# A helical minibinder against a rhizobial chitooligosaccharide deacetylase

The starting design was an 89-residue minibinder that laid two helices against the chitooligosaccharide deacetylase of Rhizobium meliloti. Nothing was measured in the laboratory: all structures and effects on binding are a model's predictions.

Target sequence: MKHLDYIHEVPSNCDYGTEDRSIYLTFDDGPNPHCTPEILDVLAEYGVPATFFVIGTYAKSQPELIRRIVAEGHEVANHTMTHPDLSTCGPHEVEREIVEASEAIIAACPQAAVRHIRAPYGVWSEEALTRSASAGLTAIHWSADPRDWSRPGANAIVDAVLDSVRPGAIVLLHDGCPPDESGALTGLRDQTLMALSRIVPALHERGFAIRPLPPHH

Starting binder sequence: MNRELYEELRAEIRGLVFQVAGRFLARAREDGRSEATAAREFGHLHRMLTRKMRSAFAAEIEAAGVTDEDYEAMMREIGEEFVEAARRQ

The predicted pose of the binder on its target:
């Protein structure tokens, strides 16, 4: 299923001439009330946009963060309602996961334009791709994955991103964690936060532009 | 406020803050980050921890009778204690 409608990098836009050096920052598994606000503050400090692939149940519990993401010029995108492995879901469950997450986002922020979806764990199925397309959503994967969630250290996250990026790269980061564990430090995205403060200026220094995901591919 | 419960809560939160912030500082020094950059990054980290500890210890905060104002003051004090301890190293 390598050729179905998900996108791992954004093709160059020849309408911008010969130097389209766009990079796309994306964050999975939010909104998270203790991580997402600080991620947003760092993005605002550098004036750069990002896309937040949000879990529908978190969107319902954190509607003010959804509104803040949109108000600060970022995209809120679909990361399913409950973050299941979609390949283990029957057709009705796949549809419910996709549709309910978009509805939760719109309920929190009616002016949001939900255009993109990313499958939990990057695990697609033919059903998930078909249902996403039927819902008018572009399926997004990634091309730069520092595995920030594994806590390799902020330096390792920075290095992995900067070593992987090319024009059109979609960078996978996390501002939350799936709804399966809690603890005093569980899901703390401190390394991602520290890494982001270095990634953004390093990308700018290398001549990249950090842009929102295009509405259609 | 229940003072005994407050002191137990504060000690536990302080330990967690020092654990996380200590690892951050060690890596910042290893990387040669400027003092200004490290201070800004610590500000973000401290705010993140303030929110995280509030949710992680919500039951204990309530049981101790800790108000929002008292909680914010406690977290500010812990952050200041860390900065002072870091200067001695």
């Amino acid at each position: 299923m390598k050729h179905l409608d998900y996108i791992h990098e954004v093709p160059s836009n020849c309408d911008y001439g010969t130097e389209d050096r766009s990079i796309y920052l994306t964050f999975d598994d939010g909104p998270n009330p203790h991580c997402t606000p600080e991620i947003l503050d760092v993005l605002a400090e550098y004036g750069v946009p990002a896309t937040f692939f949000v879990i529908g149940t978190y969107a319902k519990s954190q509607p003010e963060l959804i509104r803040r993401i949109v108000a600060e010029g970022h995209e809120v995108a679909n990361h399913t309602m409950t973050h299941p492995d979609l390949s283990t879901c029957g057709p009705h469950e796949v549809e419910r996961e996709i549709v309910e997450a978009s509805e939760a986002i719109i309920a929190a922020c009616p002016q949001a334009a939900v255009r993109h979806i990313r499958a939990p764990y990057g695990v697609w199925s033919e059903e998930a791709l078909t249902r996403s397309a039927s819902a008018g959503l572009t399926a997004i994967h990634w091309s730069a994955d520092p595995r920030d969630w594994s806590r390799p250290g902020a330096n390792a996250i920075v290095d992995a991103v900067l070593d992987s990026v090319r024009p059109g790269a979609i960078v996978l980061l996390h501002d939350g964690c799936p709804p399966d564990e809690s603890g005093a430090l569980t899901g703390l995205r401190d390394q991602t936060l520290m890494a982001l403060s270095r990634i953004v200026p390093a990308l700018h220094e290398r001549g990249f532009a950090i842009r929102p995901l295009p509405p259609h591919h | 406020m229940n003072r005994e419960l407050y002191e137990e809560l504060r000690a536990e939160i302080r330990g967690l803050v020092f654990q996380v912030a200590g690892r951050f500082l060690a890596r910042a020094r290893e990387d040669g980050r400027s003092e200004a950059t490290a201070a800004r990054e610590f500000g973000h980290l401290h705010r993140m921890l303030t929110r995280k500890m509030r949710s992680a210890f919500a039951a204990e905060i309530e049981a101790a009778g800790v108000t929002d104002e008292d909680y914010e003051a406690m977290m500010r004090e812990i952050g200041e204690e860390f900065v002072e301890a870091a200067r001695r190293q």

Binder helix 2 supplied most of the interface. Its M48 nestled among target residues including C35, L188 and L193, while R40, H44, R47 and R51 faced an acidic target helix bearing E38, D41 and E45. Binder helix 1 ran from the target loop around L185, past target M194, toward target N155 and R198. Each variant was compared with the reference, meaning the best design up to that point.

## Helix 2 and the loop before it

R33K+E41R was predicted to be very harmful. In the reference, the binder's loop residue R33 lay near the like charge of target R198, and its E41, on helix 2, rested against target M194. The variant could not be placed reliably, so its contacts are unknown. An arginine at position 41 may have been repelled by target R198, but the two changes cannot be separated.

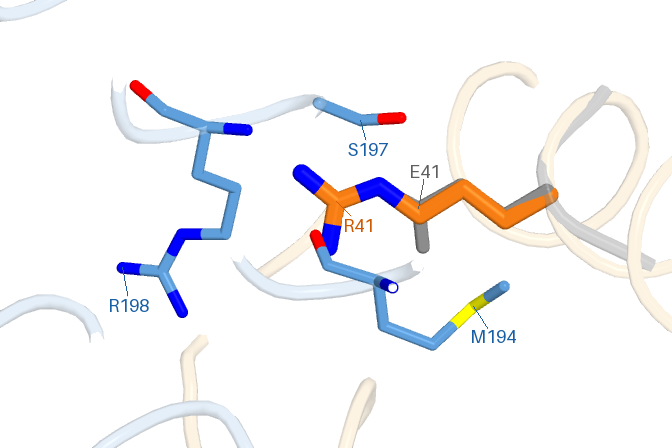
E41R laid onto the earlier design's pose, with the old side chain gray, the new one orange, and target M194, S197 and R198 blue. Only one of the repeated predictions is pictured each time, with dashes for its possible hydrogen bonds; the discussion ignores those that don't recur across predictions.

R40A appeared harmless in the model, and the reference stayed as it was. The arginine on helix 2 had formed a salt bridge with target E45 and a hydrogen bond with target Y46, whereas alanine made no lasting contact. Those bonds seemed dispensable, as polar contacts often are where water competes for them.

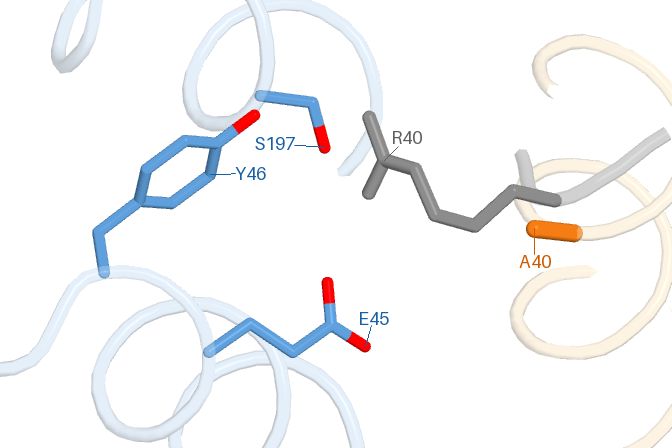
R40A beside target E45, Y46 and S197.

H44R left predicted binding about where it was and was not kept. The histidine had hydrogen-bonded to target E38 and E45 while touching target D41, V42 and L193. Arginine still lay against V42 and L193 and made a salt bridge to E45. Its charge plausibly made up for the lost histidine bonds on this acidic surface.

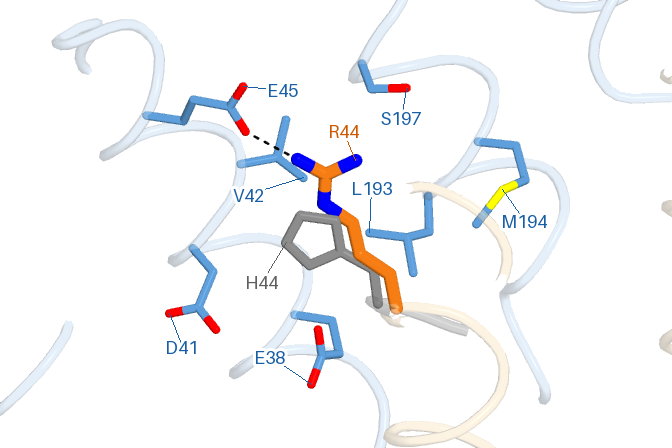
H44R among target E38, D41, V42, E45 and L193.

With R51L, the design was less likely to bind, by the model. The arginine had stretched along target H34 and P37 and paired with target E38; leucine reached only H34. This helix 2 position apparently benefited from length and positive charge.

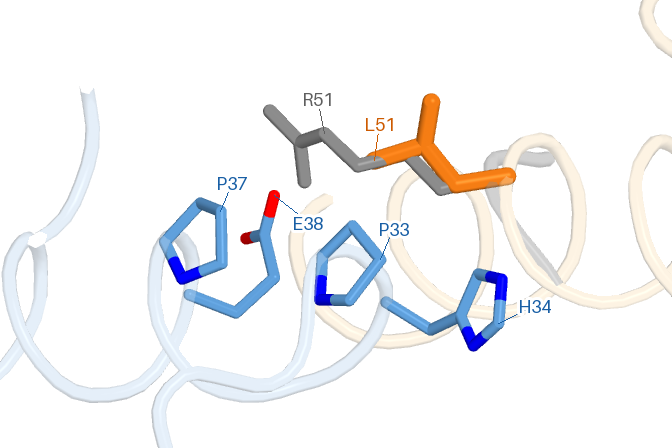
R51L with target H34, P37 and E38.

K52L was predicted to be harmful. Lysine had laid its hydrocarbon stem against target H34, A184, L185 and L188 and hydrogen-bonded to the backbone of target G183 and T186. Leucine preserved much of the packing but had no amine for those bonds, a likely cause of the decline. Binder L16 and V20 also lost contacts with the same target loop.

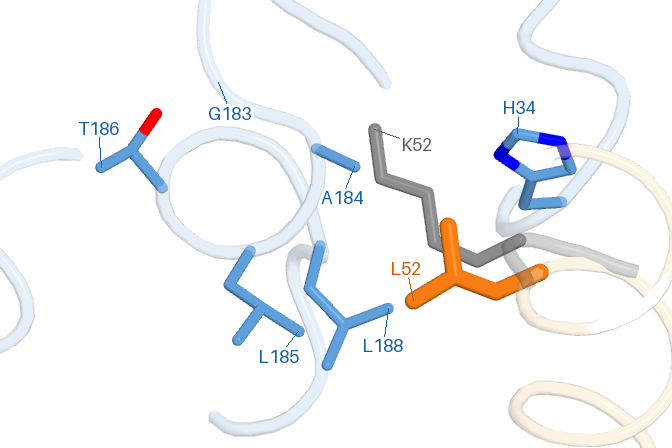
K52L with target H34, G183, A184, L185, T186 and L188.

## Helix 1 opposite target M194

F24N was predicted to be very helpful, and the variant became the reference. Both phenylalanine and asparagine touched target M194, so the direct contact does not explain the gain. Elsewhere, binder L45 came against target D190 and M194, and binder R23 was no longer close to the like-charged target R151. The smaller, polar side chain may have let the helices settle more comfortably.

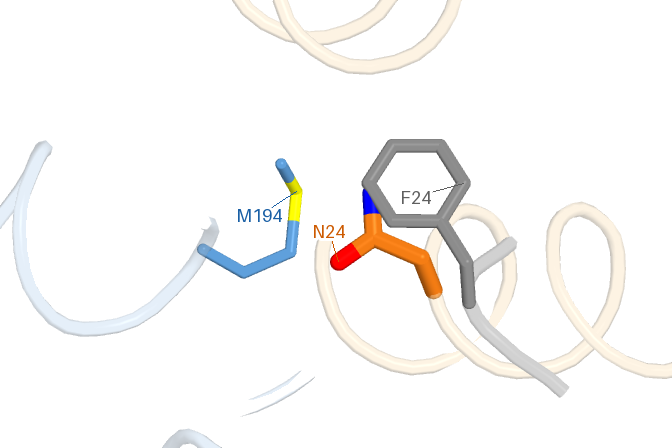
F24N next to target M194.

## The two ends and the middle of the interface

R33K+F57V made binding much less likely, by the model. Lysine in the binder loop stayed against target R198, with the same charge mismatch as arginine. At the far end of helix 2, valine lost the contact that phenylalanine had made with target A184. That loss is a plausible cause, although R33K had also been part of an earlier poor variant and neither change was tested alone.

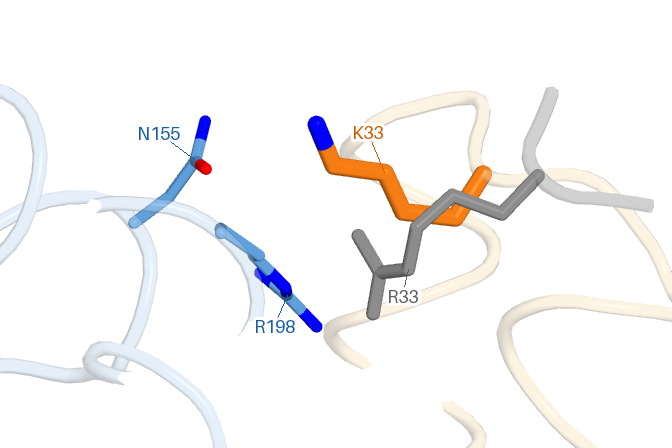
R33K near target N155 and R198.

The model judged H44Y very harmful. Tyrosine retained the histidine's hydrogen bond to target E45 and its packing against target V42 and L193, and it also touched target D41. However, the bond to target E38 disappeared, and binder L45 parted from target M194. Since the long but flexible arginine had been tolerated, the large, rigid ring was perhaps the difficulty.

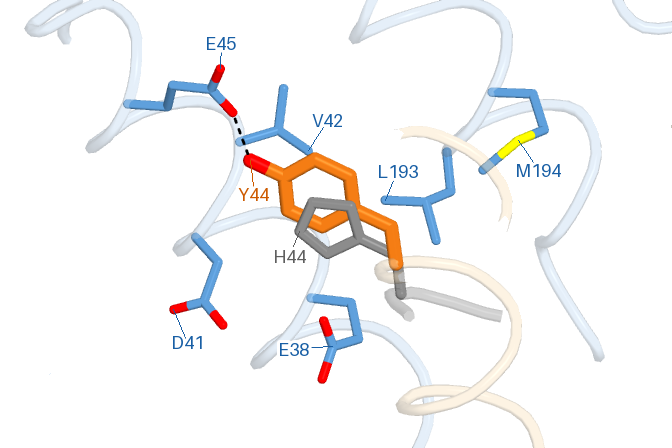
H44Y among target E38, D41, V42, E45 and L193.

For L45F, the prediction was a large drop in the likelihood of binding. Leucine, in the middle of helix 2, had touched target D190 and M194; phenylalanine met only D190. Binder V20 lost target L188 and D190, and binder D31 lost its salt bridge to target R198. The pattern suggests that the added bulk pushed helix 1 out of place.

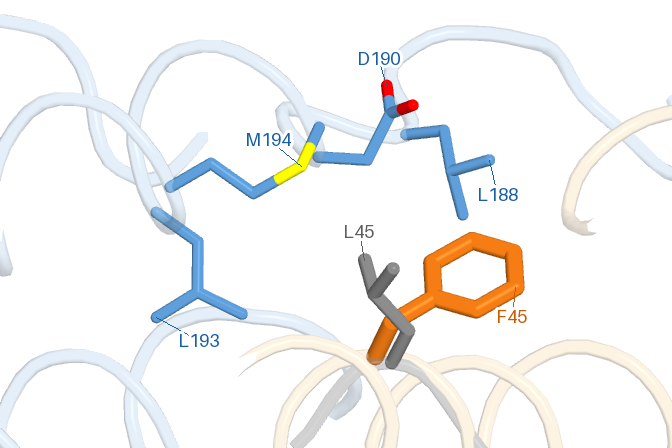
L45F with target L188, D190, L193 and M194.

## The target loop from G183 to L188

F57Y was predicted to be harmless but offered no advantage, so phenylalanine stayed. Either ring rested on target A184, and the added hydroxyl found no partner on the target. The ring itself seemed sufficient for this contact.

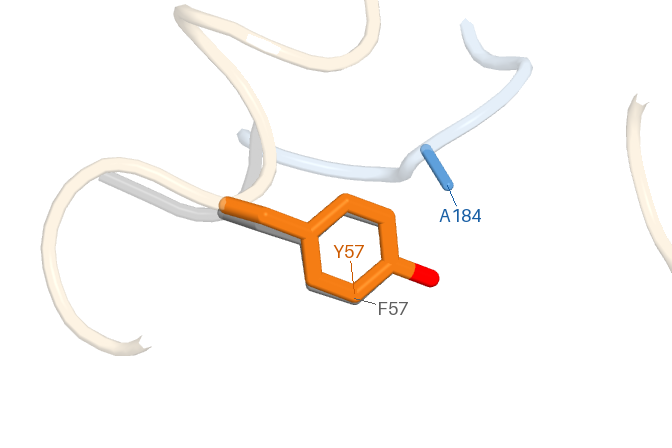
F57Y against target A184.

The L16F+K52I variant was far less likely to bind, by the model. On helix 1, phenylalanine kept leucine's contact with target L185 and extended to target L188, while binder V20 lost both and binder M48 lost L188. Isoleucine at 52 stayed against target H34 and L188 but gave up the hydrogen bond to the target T186 backbone. Crowding by the ring and the missing bond may both have contributed.

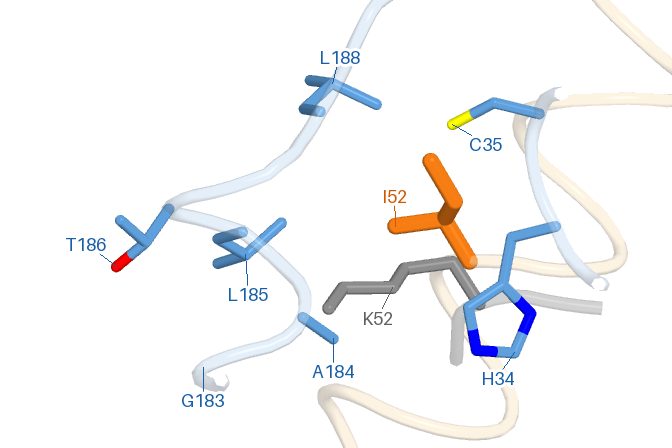
K52I with target H34, L185, T186 and L188.

L16P+K52L came out as very harmful in the prediction. Proline only grazed target L185, and leucine at 52 touched target H34 and A184 without bonding to the loop backbone. Binder M53 and A56 also came away from A184. Proline tends to disrupt helices and may have compounded the cost already seen for K52L, though that earlier test used a different reference.

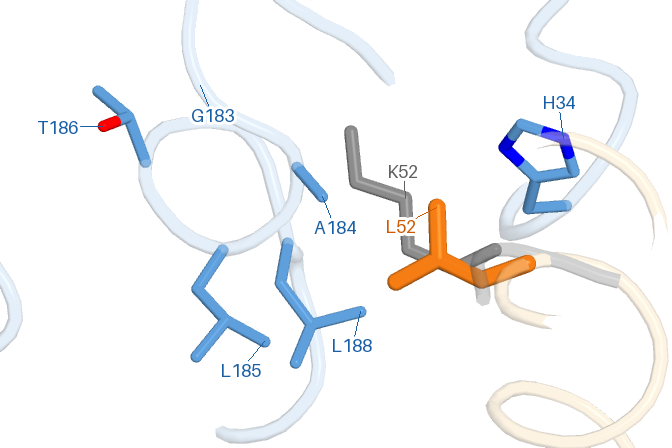
K52L beside target H34, A184, T186 and L188.

## The surface from target N155 to D190 and R198

R27D+R33V was predicted to be helpful and joined F24N in the reference. R27, on binder helix 1, had made no persistent contact, but aspartate hydrogen-bonded to the backbone of target A154 and leaned on target N155. Valine in the binder loop kept touching target R198 without opposing its charge. New hydrogen bonds also linked binder N24 to target D190 and binder E41 to target S197. Both the backbone bond and the relief of repulsion are reasonable explanations, and neither change can be credited alone.

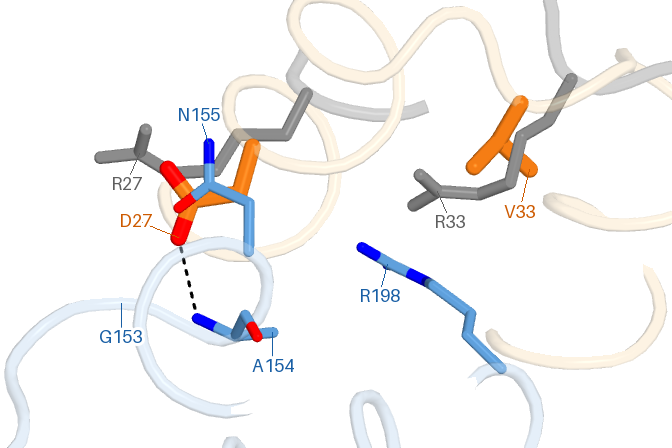
R27D+R33V with target G153, A154, N155 and R198.

L45Q made little predicted difference and was not adopted. In this reference, leucine lay against target D190 alone, and glutamine merely brushed target D190, L193 and M194. Taken with L45F, this suggests that position 45 was more sensitive to bulk than to polarity.

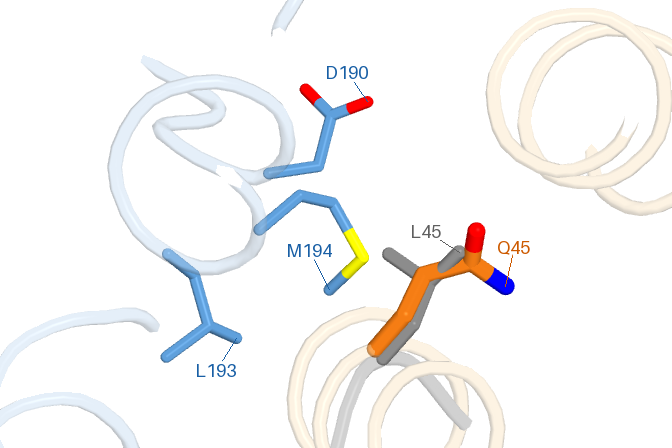
L45Q near target D190, L193 and M194.

By the model, E41M was neutral, and the reference did not change. Glutamate had touched target M194, hydrogen-bonded to target S197 and formed a salt bridge with target R198. Methionine gave up the polar bonds and spread across L193, M194 and S197. The broader packing apparently repaid what was lost.

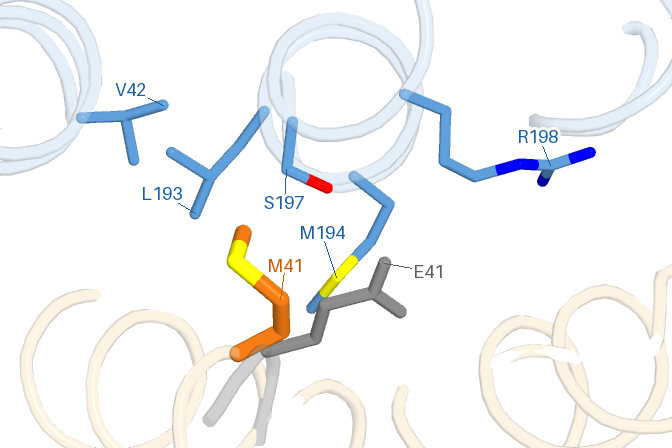
E41M among target V42, L193, M194, S197 and R198.

D27S+E41R was much less likely to bind, according to the model. In the reference, binder D27 had engaged target A154 and N155, and binder E41 had paired with target R198. No trustworthy arrangement emerged for the variant, so new contacts could not be read. Both variants containing E41R ended this way, which points toward repulsion from target R198, although each carried a second change.

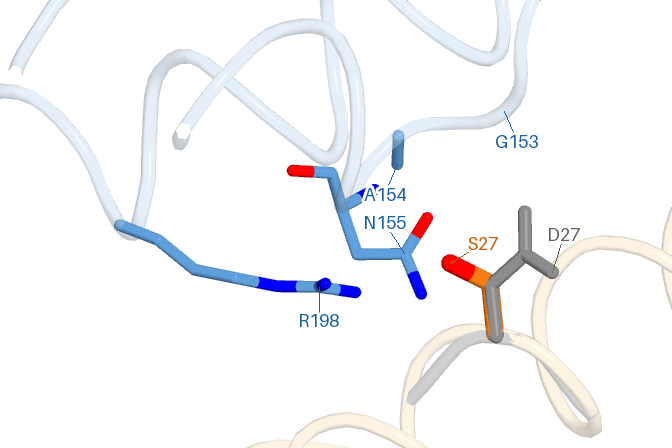
D27S laid onto the earlier design's pose, near target G153, A154, N155 and R198.

## Helix 2 between target E38 and S197

H44F was predicted to be harmful. Phenylalanine stayed against target V42 and L193 but could not reproduce histidine's hydrogen bonds to target E38 and E45. Lost bonds are only part of the explanation, because tyrosine had kept the E45 bond and suffered a larger setback against its own reference. The site seemed to prefer a compact polar ring or a flexible cation to a six-membered ring.

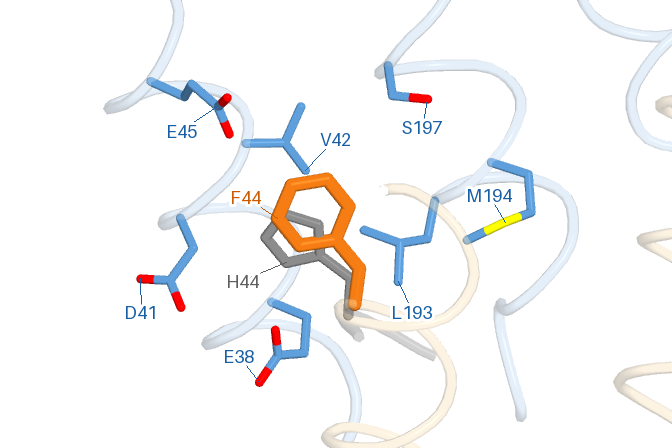
H44F among target E38, D41, V42, E45 and L193.

T37H+E41M was more likely to bind, by the model, and became the reference. Threonine, early in binder helix 2, had no stable contact, whereas histidine lay against target S197 and hydrogen-bonded to it. Methionine covered target V42, L193, M194 and S197, and binder R40 lost its salt bridge to target E45. Because E41M alone had been neutral against the same reference, the gain appears to have depended on T37H, possibly in partnership with methionine. Histidine may have restored the bond to S197 while methionine supplied the packing.

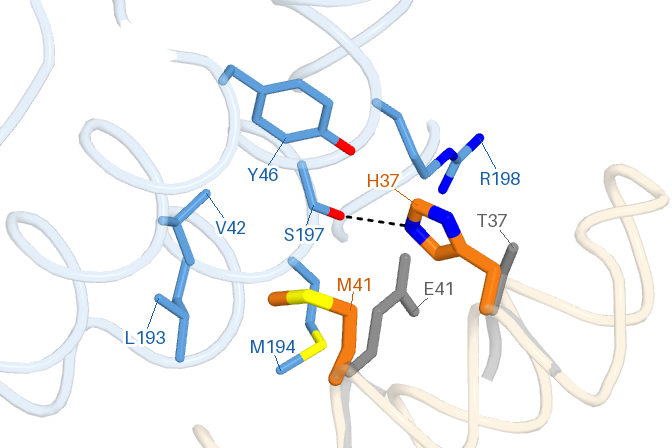
T37H+E41M with target V42, L193, M194, S197 and R198.

## The assembled interface

The best design overall carried F24N+R27D+R33V+T37H+E41M and was far more likely to bind than the starting design, by the model. Its interface was predicted with confidence, although binder D31 lay near the like-charged target D159.

Final binder sequence: MNRELYEELRAEIRGLVFQVAGRNLADAREDGVSEAHAARMFGHLHRMLTRKMRSAFAAEIEAAGVTDEDYEAMMREIGEEFVEAARRQ

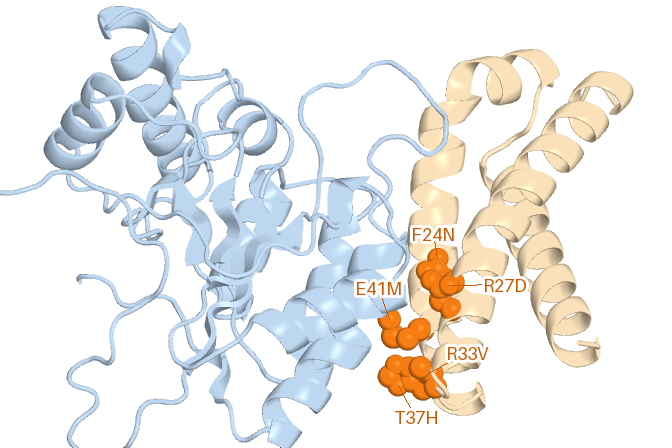
The whole final complex, with the target pale blue, the binder pale orange and the side chains that differ from the start as orange spheres.

## What the target asks of a binder

Along the target's acidic helix, the predictions favored polar or cationic partners: histidine or arginine at binder position 44, and arginine at 51 to reach target E38. At the target loop, they favored lysine at binder position 52, which combined packing with backbone hydrogen bonding. Binder L16, V20, M48 and L49 and an aromatic ring at 57 provided the surrounding nonpolar contacts, although V20, M48 and L49 were never varied.

Around target N155, M194 and R198, the predictions favored a binder with less positive charge. The preferred set was asparagine at 24, aspartate at 27 together with valine at 33, and histidine at 37 together with methionine at 41. The salt bridge from binder R40 was expendable, and position 45 accepted leucine or glutamine.

The predictions argued against large aromatic rings at binder positions 24, 44 and 45, and against aliphatic replacements for R51 or K52. On the weaker evidence of paired changes, they also disfavored arginine at 41, valine at 57, and proline or phenylalanine at 16.